# Side-chain swaps in a minibinder against a Rhodobacterales protein

The starting design is a 76-residue helical minibinder that lays two helices against its target, a Rhodobacterales protein annotated as "MetA-pathway of phenol degradation". All structures and binding outcomes here are computed predictions, not laboratory measurements.

Target sequence: MKLRISTSVMGLCVGLASGAATAQDNPSLGTAEVTTELQVRGTNPALEIEAAPRDMSVSGDEFVTSLQAMTKLLLPPRSPVLLGIGSGVVAPHGTVFASVSGTTNRDDAAGASDDLNLDGSVAFGFGLGDATETVGMQVTTAITGLEPFGDSGSLSLKFSRALAPTTFAGLSFGNVAGWGVEEDEDVKTTLAVTHFGDIWAQDTYFPFMLTAGYGTNVTEGGTEEGAILGAGVGLNEYLGLSVSTNTEFVNLGVGFRSPELEGWNLSLTAVDAFDQEDRQALQIAVSYAVPNAF

Starting binder: MSEIVKLLKKLFKGVREYLEDKGIGKREKLIEIEKNLQIIFRIIEQRHKNGEISDEEFEEVKVEYEKLMKFLKKLL

The predicted pose of the binder on its target:
């Protein structure tokens, strides 16, 4: 066995790319953003896991941290998922990602035909910098026009920095450059803080994430300012659950991944799940990410 | 699997030896250590039940675990 613990970030963000840009401009998508960020912020890469403490001056907190790291080593990896809102984190340096998403329009307002329409978007992007030590950055290009492909889209930037080992602040600038229908849209700014933690059970753990934020394009179909709140949990190596809100409606979501399909993520989001604003939709997203691509 | 068993034995023994020599001054931290050790051992029990760990390996880990837990309960 050649495992020396390298705390490489594995498993990647569904919808960090595609959902965020589309959700800001499309009310049926809400403020959709998916993250399956690993617990990388809670583990310092310089910390080596040992069978016993090596420094007799080690505090009780370092013991607990080492025991928790051992528990995570013994179990299949798992990640929380947060769907429907943006987060305070960015893709790690050297990560390249792509995603495809689609949204069903469940609001068949008067004048709509009985035809099923699936609105879709494609996104790709990458991460730069180091949010844990300095500042991380994520660059995302979203293509929101699929007929024909590429006739509308936008470029977005997101910056992130650790406020604490498990807490990150992020500042997003959506649509800093747009074309097609996005060309004349405003830049969408969101500030969010994301906290990661773990719930410890008798033979497993459930990583979770909490996000709170405020943005310029959150309510009234993405045209007015507002708050975002959300929570997500990883149940096991395959599944995560999410709840989020922009204070007008609630999004419920499920994330799927498989250890056998590294880098792939699938998500389903019920936007406005309780029909509070007549914006009900089902969003589906598939993403793929490659860590350390550069 | 035997590499993980070696690591676990070192971990349980090291924690016990540290606590014997230095102690941890706060009761709440000792309770946290106890909870995390219990979680680890339950995972090992499940792996043993699944046949991933031999009976001999499991007994070696269990002996070190029980020594540590007995010592922790005296501190609590």
């Amino acid at each position: 066995m050649k495992l020396r613990i390298s705390t490489s970030v594995m498993g990647l963000c569904v919808g960090l790319a595609s959902g965020a840009a589309t959700a800001q401009d499309n009310p049926s998508l809400g403020t959709a953003e998916v993250t399956t960020e690993l617990q990388v912020r809670g583990t310092n890469p310089a910390l080596e896991i040992e069978a016993a403490p090596r420094d007799m001056s080690v505090s009780g907190d370092e013991f607990v941290t080492s025991l928790q790291a051992m528990t995570k080593l013994l179990l299949p990896p798992r990640s929380p998922v947060l769907l429907g809102i943006g987060s305070g984190v960015v893709a790690p340096h050297g990560t390249v990602f792509a995603s495809v998403s689609g949204t069903t329009n469940r609001d068949d307002a008067a004048g709509a035909s009985d035809d099923l329409n699936l609105d879709g978007s494609v996104a790709f992007g990458f991460g730069l910098g180091d949010a844990t030590e300095t500042v991380g950055m994520q660059v995302t290009t979203a293509i929101t026009g699929l007929e024909p492909f590429g006739d509308s889209g936008s470029l977005s930037l997101k910056f992130s920095r650790a406020l604490a080992p498990t807490t990150f602040a992020g500042l997003s600038f959506g649509n800093v450059a747009g074309w097609g229908v996005e060309e004349d849209e405003d830049v969408k700014t969101t500030l969010a803080v994301t906290h990661f933690g773990d719930i410890w059970a008798q033979d497993t753990y459930f990583p979770f994430m909490l996000t709170a934020g405020y943005g310029t394009n959150v309510t009234e179909g993405g045209t007015e300012e507002g708050a975002i709140l959300g929570a997500g949990v990883g149940l096991n190596e395959y599944l995560g659950l999410s709840v989020s809100t922009n204070t007008e409606f609630v999004n419920l979501g499920v994330g799927f991944r498989s250890p056998e399909l590294e880098g792939w993520n699938l998500s389903l989001t019920a936007v406005d799940a309780f029909d509070q604003e007549d914006r009900q939709a089902l969003q589906i997203a598939v993403s793929y990410a490659v860590p350390n691509a550069f | 699997m035997s590499e993980i068993v070696k690591l676990l034995k070192k971990l349980f023994k090291g924690v016990r030896e540290y606590l014997e020599d230095k102690g941890i001054g706060k009761r709440e931290k000792l309770i946290e250590i106890e909870k995390n050790l219990q979680i680890i051992f339950r995972i090992i029990e499940q792996r043993h039940k699944n046949g991933e760990i031999s009976d001999e390996e499991f007994e070696e880990v269990k002996v070190e675990y029980e020594k540590l837990m007995k010592f922790l309960k005296k501190l609590l």

The binder's first helix rests on target M56, F63, L67 and M70. Its second runs from a salt bridge between binder K29 and target D61 to target L74 and L75, also touching a target loop at Q202 and D203.

Each variant is built on and compared with the reference, the best design so far. Swaps are always in the binder, and target residues are identified as such.

## 1. E32I

Is E32I a gain, a loss or neutral for predicted binding? Neutral. Glutamate touches target V64 but lies near the like charge of target D61. Isoleucine removes that pairing and touches target V64 and Q68. Other contacts come and go, perhaps cancelling out. The starting design remains the reference.

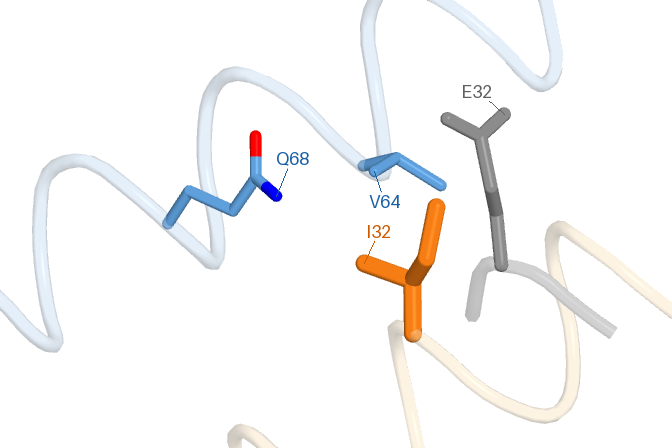
E32I beside target V64 and Q68, with the old side chain gray, the new one orange and target residues blue. Throughout, dashed lines are the polar contacts of just the one model drawn; the description keeps to bonds found in a majority of the models.

## 2. E32S

How does E32S look for binding? Poor: predicted binding weakens, and the variant has no reliable placement. Glutamate and isoleucine both reach target V64, so serine may simply be too short. E32 stays.

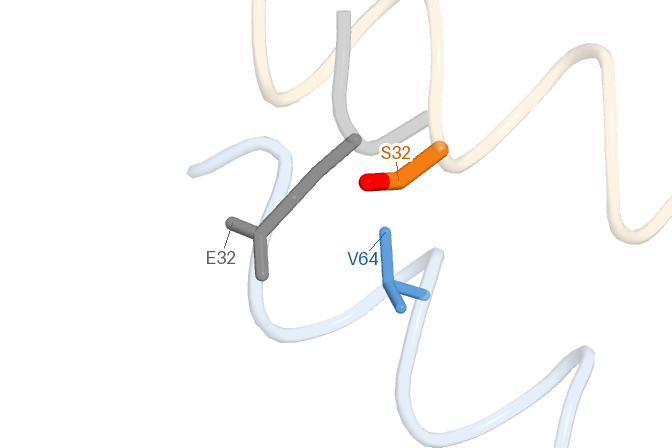
E32S with target V64.

## 3. E3L and D21R

Which way do E3L and D21R move predicted binding? Downward, so neither is kept. Binder E3 has no stable target contact and D21 only grazes target M56. These contacts explain neither the loss nor the variant's uncertain placement.

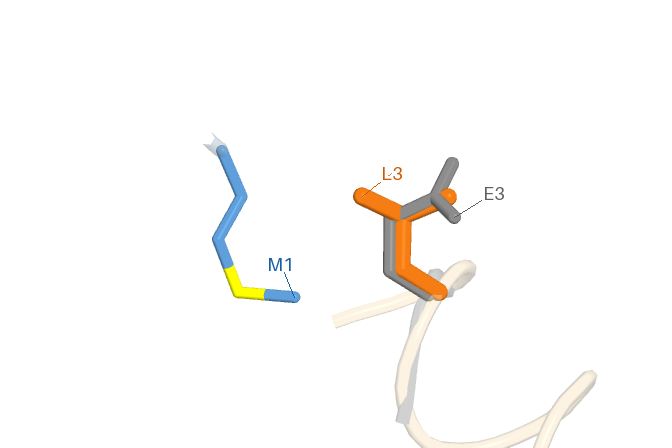
E3L with target M1, overlaid on the earlier design's pose.

## 4. I4L and R47L

Do I4L and R47L amount to a gain, a loss or neither? A large predicted loss, and both are dropped. Binder I4 only brushes target L74, while R47 lies against it and hydrogen-bonds to its backbone. A leucine side chain cannot make that bond, which may explain the unsettled pose, though neither swap is tested alone.

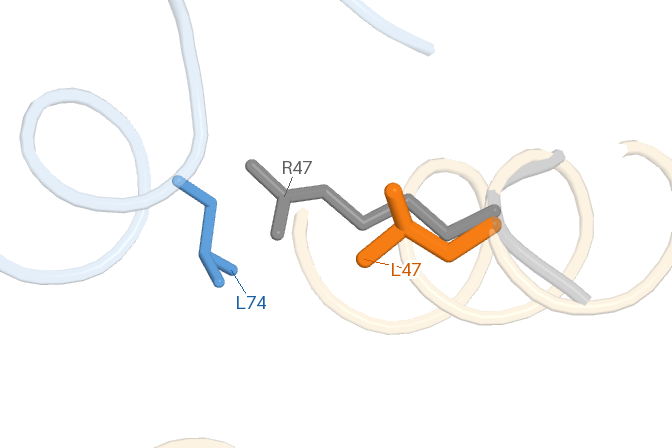
R47L with target L74, overlaid on the earlier design's pose.

## 5. R42N

What is the outlook for R42N? Promising: predicted binding improves. Arginine rests against target Q202 and D203. Asparagine keeps the latter contact and hydrogen-bonds to the backbone of target Q202, although binder I39 loses touch with target D203. A short amide seems to suit this loop, and the variant becomes the reference.

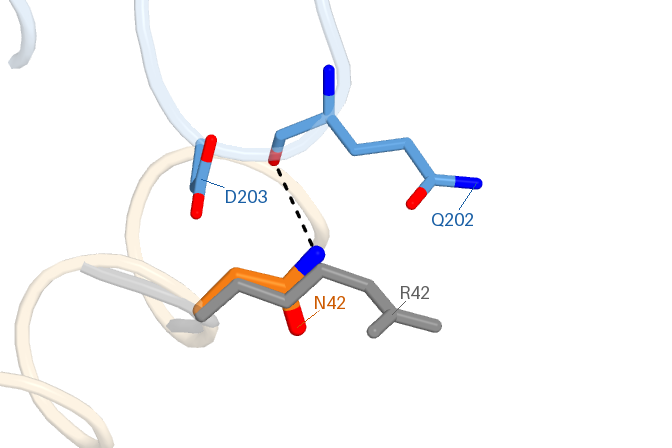
R42N with target Q202 and D203, the old binder overlaid on the new pose.

## 6. D21N and I43T

In which direction do D21N and I43T take binding? Sharply downward in the prediction, so both are discarded. Binder D21 has no steady partner, whereas I43 sits against target L75 and D203. The variant cannot be placed reliably, plausibly because the smaller, polar threonine covers that leucine poorly, but the two effects are not separated.

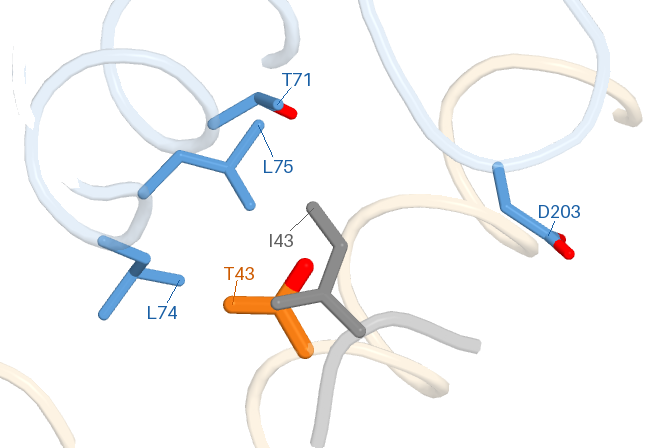
I43T with target T71, L74, L75 and D203.

## 7. Y18H

Does Y18H count as a gain, a loss or neutral? A predicted gain. Tyrosine and the smaller histidine both lean on target F63, so the contacts leave the improvement unexplained. H18 joins N42 in the reference.

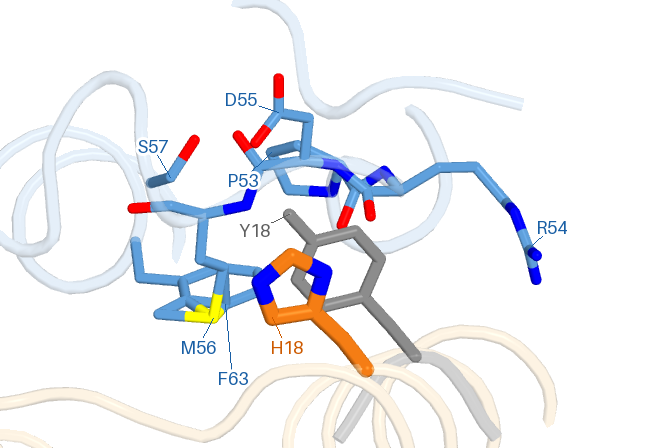
Y18H with target P53 through S57 and F63.

## 8. L7Y and G23K

How do L7Y and G23K look together? Very poor: predicted binding falls steeply, with no dependable pose. Binder L7 touches target M70, while G23 sits in a loop without a lasting target contact. Tyrosine could crowd the interface, or the loop could need glycine's flexibility. Neither swap is kept.

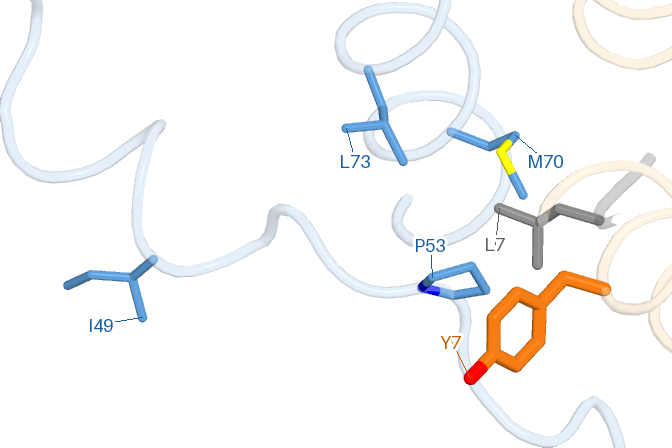
L7Y with target I49, P53, M70 and L73.

## 9. L7Y

Which way does L7Y alone send predicted binding? Far downward, again without a clear pose. This swap is therefore enough for a large loss without G23K. Leucine's place against target M70 seems unsuited to a bulky ring with a hydroxyl, and L7 stays.

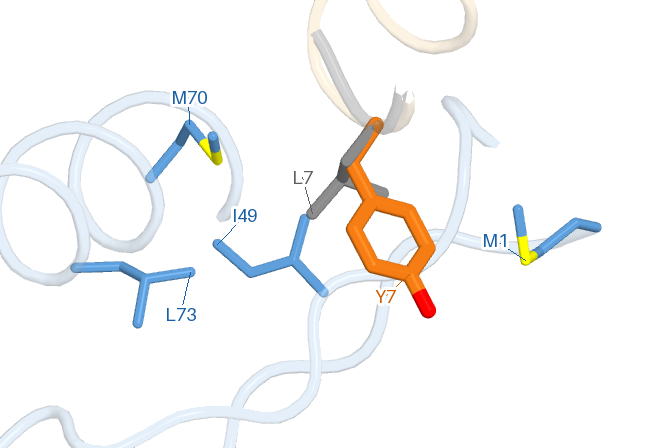
L7Y with target M1, I49, M70 and L73, overlaid on the earlier design's pose.

## 10. L8D

Is L8D a gain, a loss or neutral? A large predicted loss, leaving the binder's position uncertain. In the reference, L8 meets target M70 and L74. Aspartate would bring a charge against these nonpolar side chains, probably at the cost of shedding water with no compensating partner. Leucine is retained.

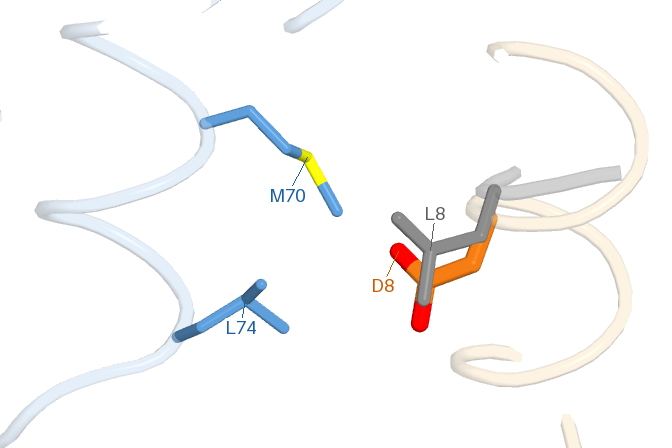
L8D with target M70 and L74, overlaid on the earlier design's pose.

## 11. L11I and H18W

How does binding fare with L11I and H18W? It is predicted to deteriorate greatly, and the pair is dropped. Binder position 11 keeps target M70 but loses target L67, as does binder I33. Tryptophan keeps target F63 and adds target M56, S59 and a hydrogen bond to the V58 backbone. Poorer packing in the middle may outweigh these additions at the edge, though either swap could be responsible.

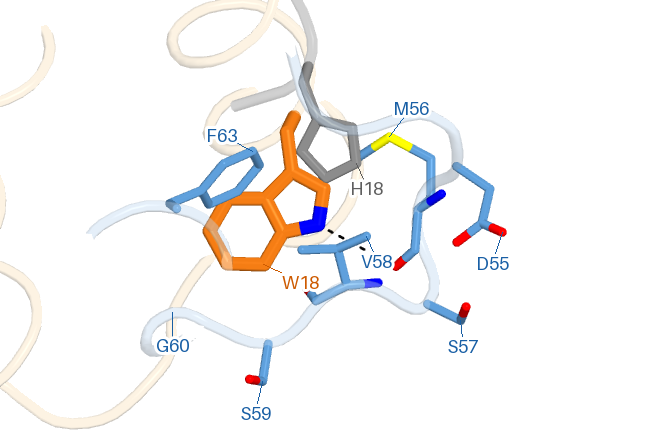
H18W with target D55 through G60 and F63.

## 12. K10N

Does K10N shift predicted binding up or down? Not appreciably either way. Neither lysine nor asparagine holds a steady target contact here, which may be why the change is tolerated. The reference keeps K10.

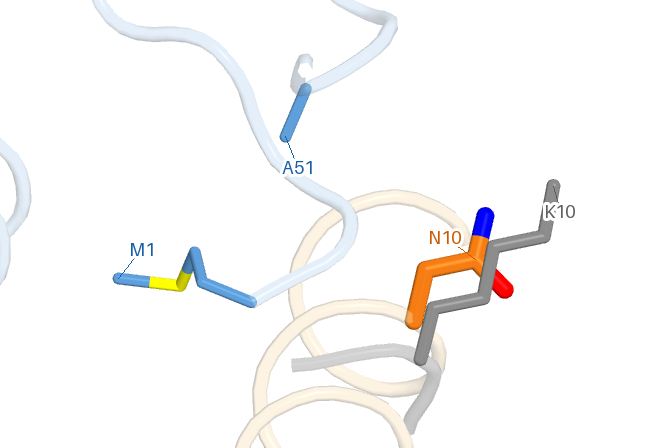
K10N with target M1 and A51.

## 13. I39K

Should I39K be called a gain, a loss or neutral? A large loss in predicted binding. Isoleucine nestles against target A201 and Q202, while the lysine variant has no settled placement. Despite the acidic target D203 nearby, this spot appears to prefer compact nonpolar packing to a long, charged chain. I39 stays.

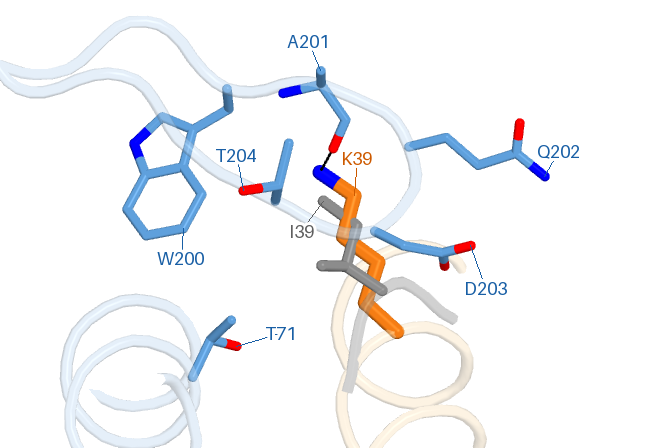
I39K with target T71 and W200 through T204.

## 14. M1S and G14M

How do M1S and G14M look for binding? Promising: computed binding improves, and both enter the reference. Binder position 1 has no stable target contact before or after. Where G14 had none, methionine lightly brushes target I49, A51 and F63. Elsewhere, binder R47 gains packing against target L74, and binder I33 loses target L67. Methionine may fill a gap, but neither swap can be credited alone.

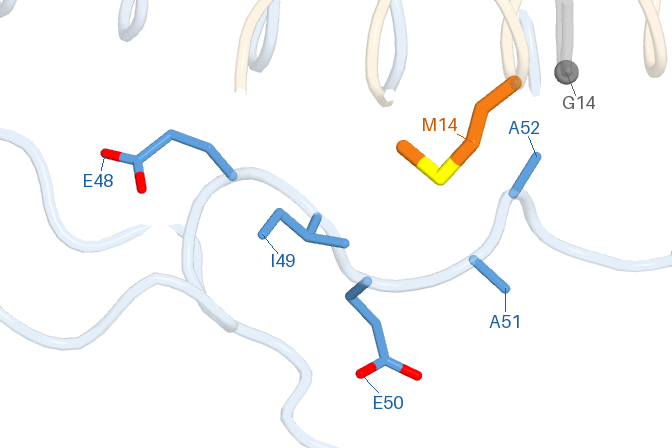
G14M with target E48 through A52.

## 15. L8M

Where does L8M take predicted binding? Steeply downward, so it is not adopted. Leucine touches target M70, while the methionine variant lacks a trustworthy pose. Since aspartate and nonpolar methionine both fare badly, leucine's branched shape probably matters as well as its oily character.

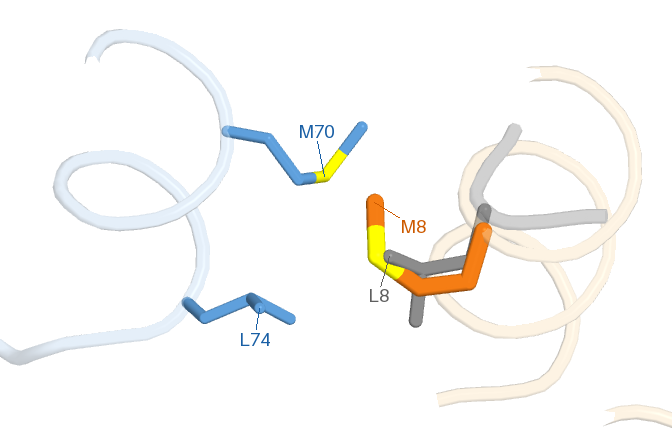
L8M with target M70 and L74, overlaid on the earlier design's pose.

## 16. I24M

Is the predicted effect of I24M a gain, a loss or neutral? A large loss. From a binder loop, isoleucine presses against target G60 and F63. Methionine gives up both and only skims target V58, which binder H18 now also touches. These new contacts apparently cannot replace the old ones, and I24 stays.

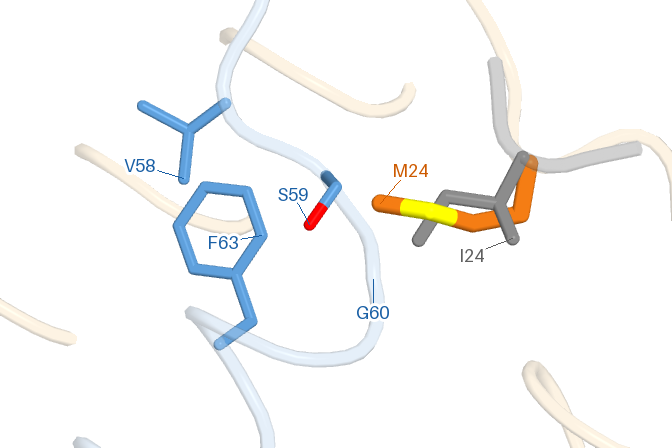
I24M with target V58, S59, G60 and F63, the old binder overlaid on the new pose.

## 17. L7P and I44V

What are the prospects for L7P with I44V? Very poor: modelled binding drops sharply, and no convincing pose emerges. In the reference, L7 contacts target P45, I49 and M70, and binder I44 contacts target L74. Proline may disrupt the first helix and valine may fall short of its partner, but their shares are unknown. Neither is kept.

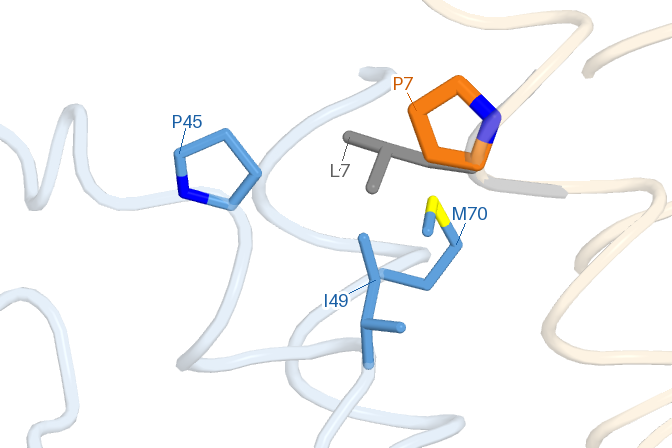
L7P with target P45, I49 and M70, overlaid on the earlier design's pose.

## The resulting design

The best design carries M1S, G14M, Y18H and R42N. It is predicted to bind far better than the starting design, with a confidently modelled interface.

Final binder: SSEIVKLLKKLFKMVREHLEDKGIGKREKLIEIEKNLQIIFNIIEQRHKNGEISDEEFEEVKVEYEKLMKFLKKLL

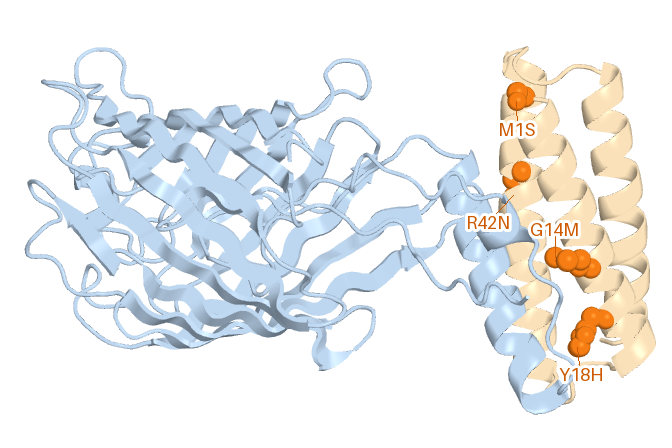
The final complex, with the target pale blue, the binder pale orange and side chains that differ from the start as orange spheres.

## What does this target want from a binder?

The predictions favor closely fitted nonpolar side chains along target F63, L67, M70, L74 and L75. Binder L7, L8, L11 and V15 supply them from the first helix, I24 from the loop, and L37, I40, I43 and I44 from the second helix. Single swaps support leucine at 7 and 8 and isoleucine at 24. The rest are inferred from contacts or paired swaps.

Against the target loop at A201 to D203, the predictions favor isoleucine at binder position 39 and a short hydrogen-bonding amide at 42. Histidine is preferred to tyrosine at 18, and position 32 seems to need enough length to reach target V64. Methionine at 14 is favored together with serine at 1. The design also retains the salt bridge from binder K29 to target D61 and the hydrogen bond from binder R47 to the backbone of target L74, though neither is tested in isolation.

The swaps to avoid, by these predictions, are aspartate at 8, lysine at 39, tyrosine at 7 and serine at 32. Even methionine at 8 or 24 fares badly, suggesting that this surface selects for shape as well as hydrophobicity.